# Side-chain edits to a minibinder against a RES domain-containing protein

The target is a RES domain-containing protein from Pseudomonadota, and the sequence used may represent one domain of it. Its binding site comprises several β-strands and the helices and loops around them. The starting design, a 71-residue minibinder, pairs its first strand with the target's strands and makes further contacts through a long helix, a second strand and a C-terminal tail.

Target sequence: MSGHRVDGLSGAGAKITGGRWNSPGRAVLYCSSSIALAALETIVHLSQGTLPLDRFLVRVTIPDRLWRARETLTLAAAPVAWDALPASPASRRYGDEWLDQSRSAVLEIPSIVVPEEYNVLVNPNHARALEVTATVMRPWCYDLRLH

Starting binder sequence: QRRRLSEAERRRLLMRQAFEMLRRQAARDEREAEREAARSAAGGGGHHRIFYAQARFDFENQTLEYVPFDQ

Structure prediction before any mutation:
Amino acid sequence: MSGHRVDGLSGAGAKITGGRWNSPGRAVLYCSSSIALAALETIVHLSQGTLPLDRFLVRVTIPDRLWRARETLTLAAAPVAWDALPASPASRRYGDEWLDQSRSAVLEIPSIVVPEEYNVLVNPNHARALEVTATVMRPWCYDLRLH
Amino acid sequence: QRRRLSEAERRRLLMRQAFEMLRRQAARDEREAEREAARSAAGGGGHHRIFYAQARFDFENQTLEYVPFDQ
């Protein structure tokens, strides 16, 4: 019922810090195929001993026709060192080019945490990003045992 | 290993307040979108895919921010 278009979520997170697939200064939405994967992706990047207390779970809805128009980066085609820890320039360059060239609204990428699964990026500046909606589901409270 | 229960509890209360604010704004935005949709013949339907993200609430600016998973 209540939802926002992806371009309606003001974003400074990935834009300020950058991420594995984007340099600072570029807005992008990082999503996972499941709530559990989204939690794992977040936890493995946190500093030891800290749990975020300022997060919301967001459900991102992508129309099937837009999903079918996505770009897909398979494990076989992924740039060398895409899975480096910490993140390497290779994956950042790939993501930056995808964003700068507006190649698609949606990019499917491999997950380092669970290689059998995938993560999804949404370019909020793409013309078709208006077709994507985001709904804030609830505050996300991590179980303390995940420390 | 329970940190400061009162600190975590305070942050949960602030987050609940932020959530209620976001719900009210989303409901207002939904009514505006319904008015615009009533003016256009835009049809929609079909299947969709569901994905999940995290957003951080910026209390100073009262905005949601996309959060990268993988840094």

All structures and binding effects described here are computed, and none has been measured. Each step edits the baseline, the best design so far, and is compared with it.

## 1. F19I

F19, in the binder helix, rests against target F56, V136, M137, R138 and P139. With isoleucine, predicted affinity is essentially unchanged, and the edit is not kept. I19 reaches only target F56 and P139, which suggests that the ring's wider contacts add little in this arrangement.

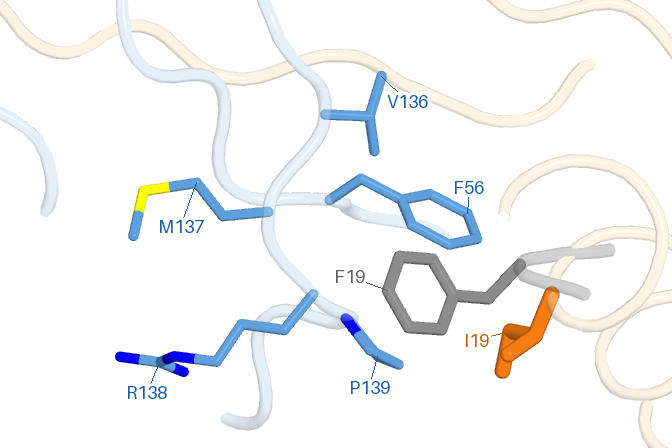
F19I, with the old side chain in gray, the new one in orange, and target F56 and V136 to P139 in blue. These views use one predicted model apiece and draw its polar contacts as dashes; the text follows the consensus of the predictions, so the two can differ.

## 2. H47R

Binder H47, in the loop before the first strand, forms a backbone hydrogen bond with target D64. The arginine variant is about as likely to bind, by the model, so the baseline stands. R47 makes the same bond, as expected of an interaction that involves neither side chain.

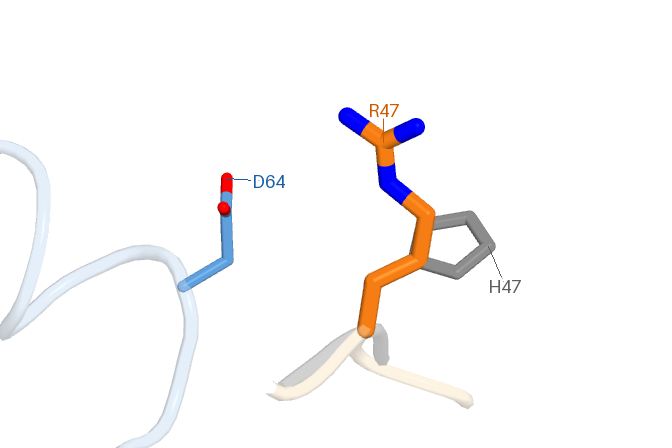
H47R beside target D64.

## 3. F19R/F51Y

Binder F19 lies on the patch around target F56, while F51, in the first strand, sits among target S32, S33, I62, W67, Y118 and V120. Predicted affinity falls sharply, and both edits are discarded. The binder cannot be placed reliably, leaving no new contacts to interpret. A charge or a hydroxyl could be costly in these largely nonpolar surroundings, but the two effects cannot be separated.

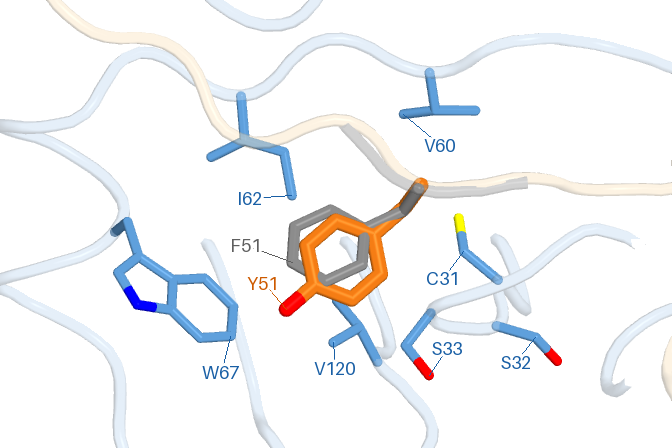
F51Y among target residues including C31, V60, I62, W67 and V120.

## 4. T63L

T63, in the binder's second strand, has no consistent partner on the target. Leucine leaves predicted affinity about level and is not adopted. L63 also makes no lasting contact, so its added hydrophobic surface probably goes unused.

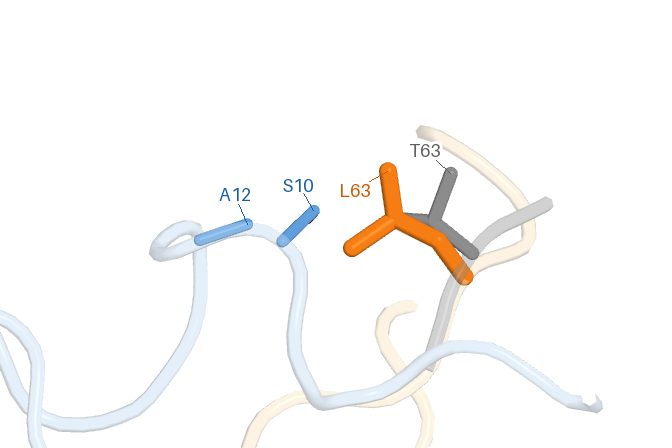
T63L with target S10 and A12.

## 5. Y52F

Y52, in the binder's first strand, hydrogen-bonds through its backbone to target S32 and touches target S34, I35, L57 and R59. Predicted affinity rises, and Y52F enters the baseline. F52 preserves the backbone bond and most of the packing, exchanging target L57 for M137. A ring without a hydroxyl may be easier to bury beside these partly nonpolar neighbors.

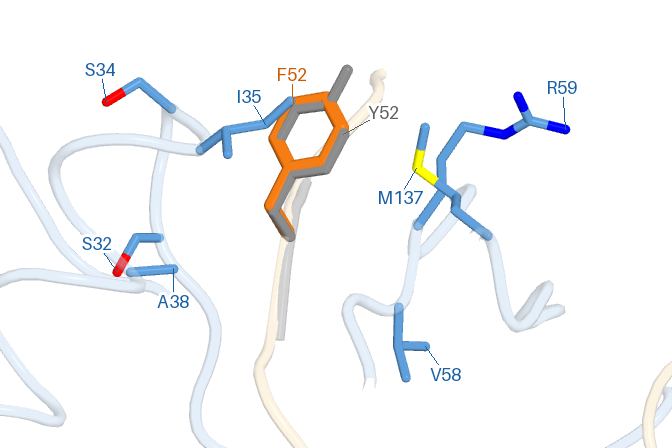
Y52F with target residues including S32, S34, I35, R59 and M137.

## 6. D70A

In the binder tail, D70 forms a salt bridge with target R20. Alanine makes no clear difference to predicted affinity, and D70 stays. A70 gives up the bridge and touches target H45, while binder Q71 gains contact with target G19. Either the bridge is worth little or the new packing offsets its loss.

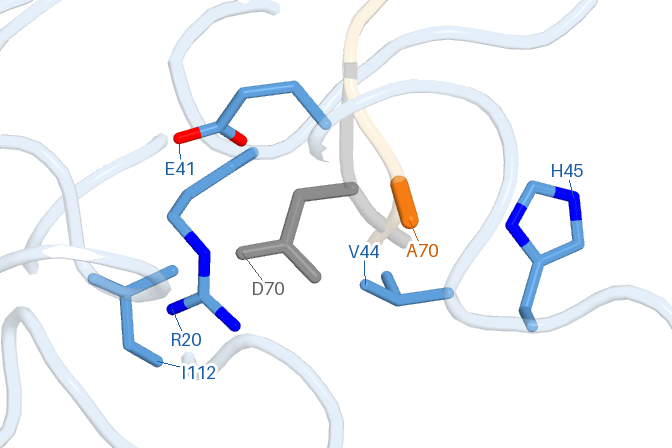
D70A near target R20, E41, V44, H45 and I112.

## 7. Y66M

Binder Y66, also in the tail, lies against target V6 and L29. By the model, the variant is neither more nor less likely to bind, and it is set aside. M66 contacts target L29 and V58, suggesting that a flexible hydrophobic chain can stand in for the ring.

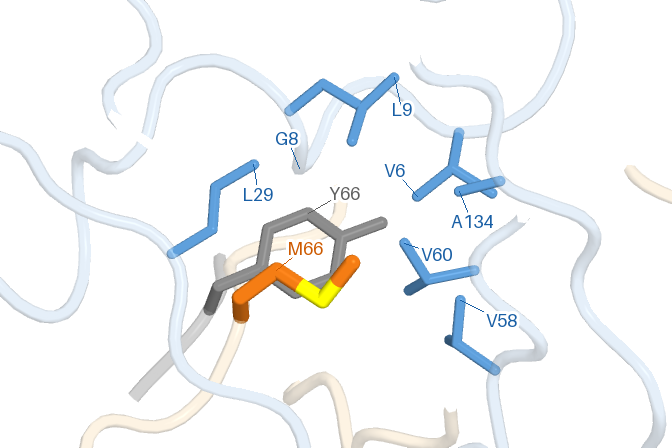
Y66M with target residues including V6, L9, L29 and V58.

## 8. R49D

R49, in the binder's first strand, pairs with the backbone of target I62, leans on target W67 and forms a salt bridge with target D64. Predicted affinity falls, so arginine is retained. D49 keeps the backbone bond and the tryptophan contact but places a negative charge beside target D64. Repulsion between the carboxylates is the likely cost.

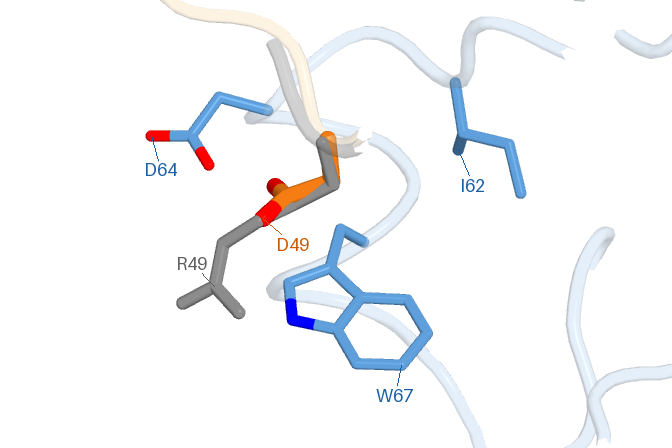
R49D beside target I62, D64 and W67.

## 9. R49Y/I50F

Binder R49 bridges to target D64, and its strand neighbor I50 touches target R59 and T61. Predicted affinity holds steady, and neither edit is carried forward. Y49 hydrogen-bonds to target D64 and still meets target W67, while F50 keeps the isoleucine's partners. Position 49 thus appears able to do without a positive charge, at least in this pair.

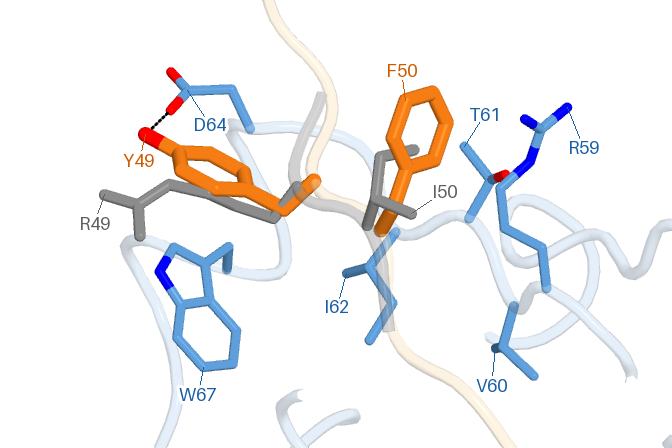
R49Y/I50F with target R59 to I62, D64 and W67.

## 10. Q25F

Q25, in the binder helix, makes no persistent contact with the target in this baseline. The phenylalanine variant is less likely to bind, by the model, and is dropped. F25 finds no regular partner either, so the contacts do not explain the loss.

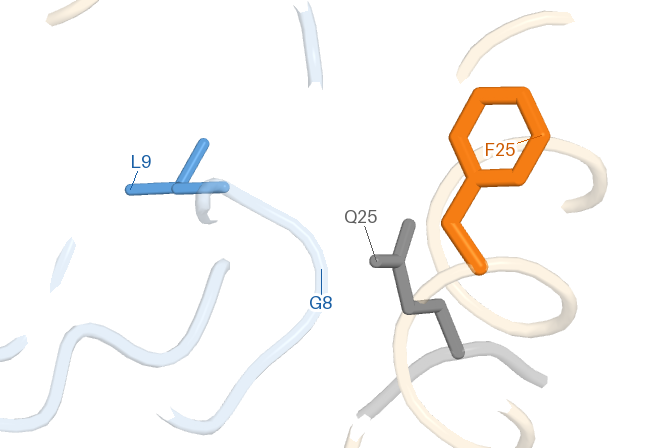
Q25F with target G8 and L9.

## 11. F19L/D29E

Both edits lie in the binder helix, where F19 covers target F56 and V136 to P139, and D29 only grazes target H4. Predicted affinity falls, and the pair is rejected.

The binder shifts, bringing L19 onto target A36, L40 and V114. E29 meets target I35 and M137 and forms a salt bridge with target R138, but binder M15 leaves target D54 and F56. The new contacts apparently fail to repay those lost, although neither edit can be blamed alone.

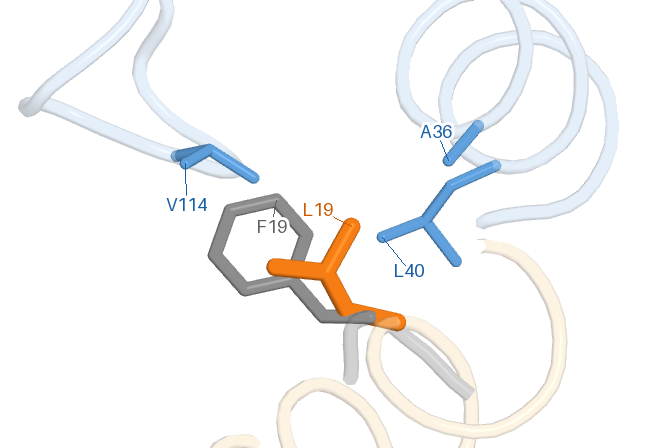
F19L with target A36, L40 and V114, the old binder superimposed on the new pose.

## 12. F52Y/Y66M

Binder F52 contacts target S34, I35, R59 and M137, and binder Y66 contacts target V6 and L29. Predicted affinity stays about the same, and the baseline keeps F52 and Y66. Y52 trades target M137 for L57, and M66 again reaches target L29 and V58. Steps 5 and 7 would suggest a loss, and the contacts do not show why none appears. The advantage of F52 may depend on the rest of the sequence.

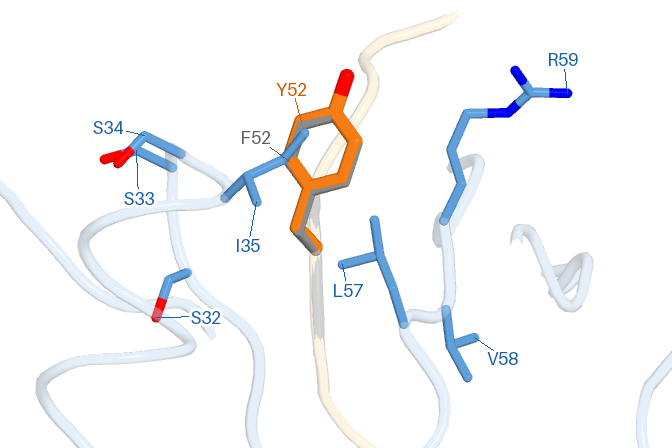
F52Y with target S32 to I35 and L57 to R59.

## 13. A53G

A53, in the binder's first strand, touches target C31 and pairs with the backbone of target V58. With glycine, predicted affinity falls, and the edit is discarded. The backbone bond survives, but the contact with target C31 disappears and the binder moves, taking its A18 and L22 off target F56. Lost methyl packing and a more flexible strand may both contribute.

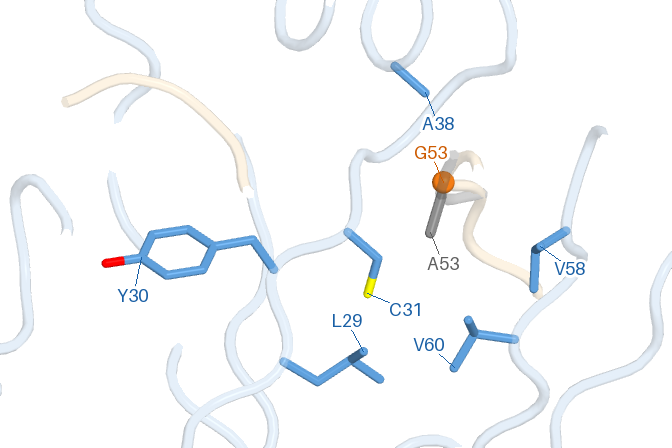
A53G among target L29, Y30, C31, A38, V58 and V60.

## 14. F51I

Binder F51 occupies a pocket bordered by target C31, S32, S33, I62, W67, Y118 and V120. The isoleucine variant is more likely to bind, by the model, and becomes the baseline.

I51 packs with target C31, V60, I62 and V120 and retains the backbone bond to V60. Its β-branched side chain favors strand geometry and may fit this nonpolar pocket more comfortably than a ring. The gain comes despite loss of the salt bridge between binder R49 and target D64.

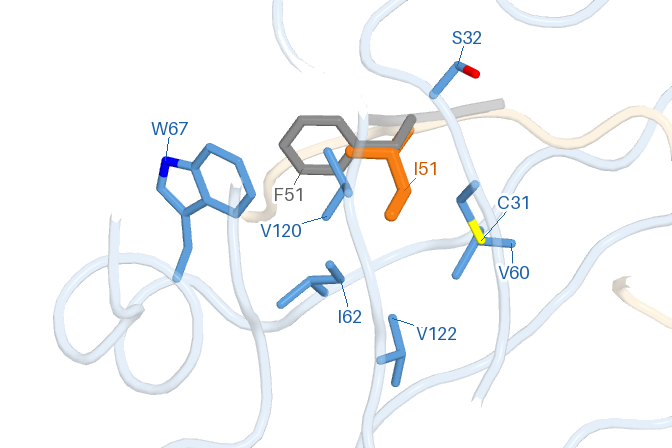
F51I among target residues including C31, V60, I62, W67 and V120.

## 15. F19Y/Q54L

Binder F19 still rests on target F56 and V136 to P139. Q54, in the binder's first strand, touches target A38, A39, T42 and W140 and hydrogen-bonds to target Y142. Predicted affinity rises, and both edits join the baseline.

L54 gives up that hydrogen bond and lies among target A38, A39, R55, L57 and W140, a mostly hydrophobic setting that plausibly suits leucine. Y19 occupies a different patch, formed by target A36, L37, L40 and V114, and hydrogen-bonds to target E117. Its helix neighbors follow, with binder M15 reaching target L40 and V113 and binder L22 reaching target A36. Binder L19 met this patch in step 11 without benefit, so reaching it seems insufficient. The tyrosine's hydrogen bond, the packing of L54 or both may make the difference.

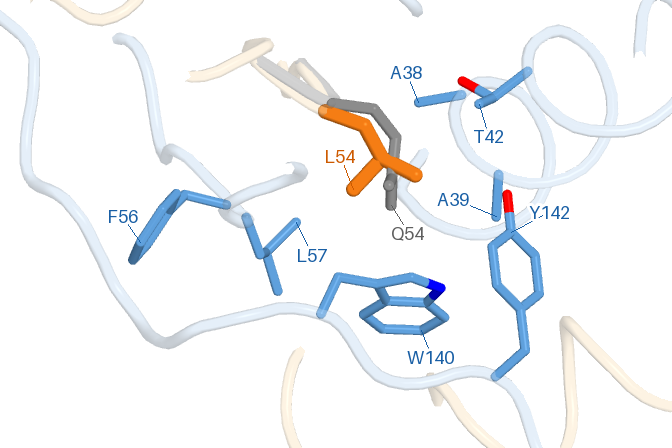
Q54L with target residues including A38, A39, T42, L57, W140 and Y142.

## 16. Q62N/E65D

In the binder's second strand, Q62 has no stable target contact, while E65 touches target G13 and hydrogen-bonds to its backbone. Shortening both side chains has no evident effect on predicted affinity, and the baseline is unchanged. N62 remains unengaged, and D65 keeps the hydrogen bond without the packing, which suggests that side-chain length matters little here.

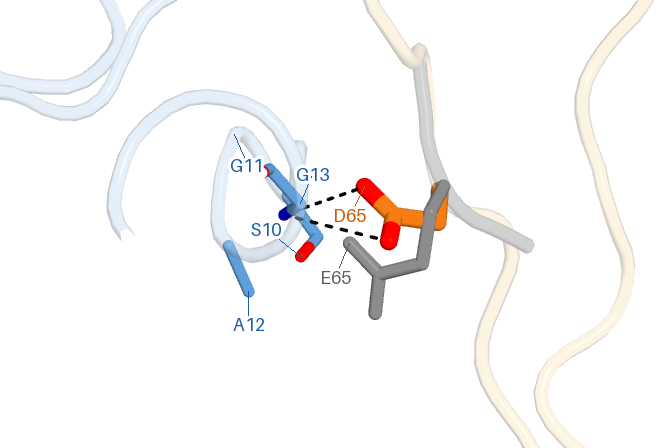
E65D beside target S10 to G13.

## 17. M21Y

M21, in the binder helix, lies against target R145 and L146. Tyrosine makes the design less likely to bind, by the model, and is not kept. Y21 has no lasting partner, binder Y19 loses target A36, and binder M15 returns from target L40 and V113 to target D54 and F56. The rigid ring may not fit where methionine does, unsettling the helix.

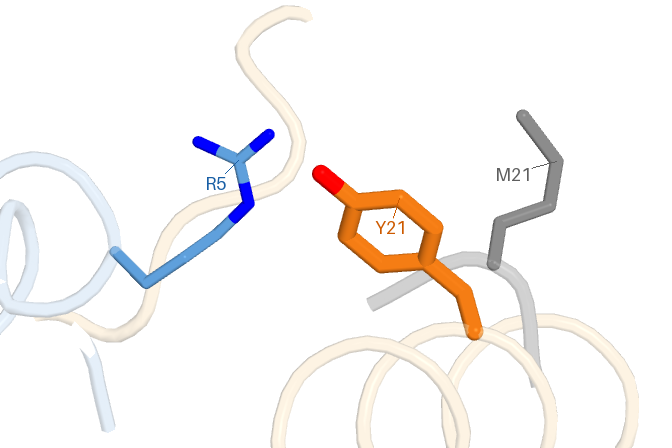
M21Y with target R5, the old binder overlaid on the new pose.

## The resulting design

The best design carries F19Y/F51I/Y52F/Q54L. Its predicted affinity is far higher than that of the starting binder, and its interface is modelled with confidence.

Final binder sequence: QRRRLSEAERRRLLMRQAYEMLRRQAARDEREAEREAARSAAGGGGHHRIIFALARFDFENQTLEYVPFDQ

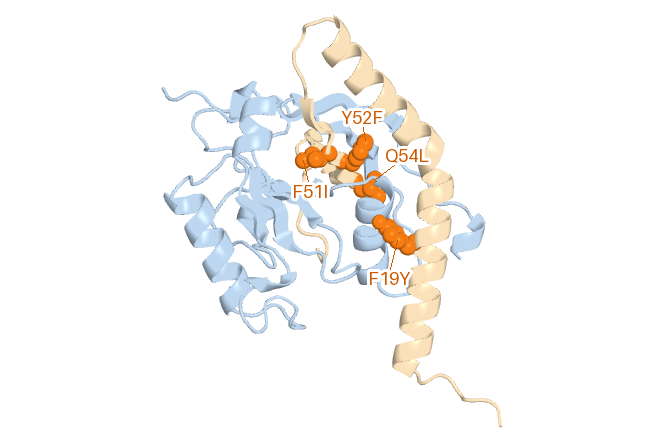
The final complex, with the target in pale blue, the binder in pale orange and the side chains that differ from the start as orange spheres.

## What the target favors in a binder

The predictions favor a binder whose residues 47 to 57 run along target D54 to D64, held by backbone hydrogen bonds and flanked by nonpolar packing. Isoleucine is preferred at binder position 51, against target V60, I62 and V120, and alanine over glycine at 53, against target C31. Phenylalanine is favored at binder position 52, although tyrosine matches it when paired with M66. Binder position 49 accepts arginine or, alongside F50, tyrosine, either of which can donate a hydrogen bond to target D64.

In the favored arrangement, binder M15, Y19 and L22 cover the hydrophobic surface around target L40, and binder M21 meets target R145 and L146. Binder Y19, bonded to target E117, and binder L54, beside target W140, are supported only as a pair. Binder positions 47, 62, 63, 65, 66 and 70 tolerate the replacements tried without a predicted gain.

The predictions argue against aspartate at binder position 49, glycine at 53, tyrosine at 21 and phenylalanine at 25. They also disfavor F19L/D29E and, most strongly, F19R/F51Y, which adds polar groups at largely hydrophobic contacts.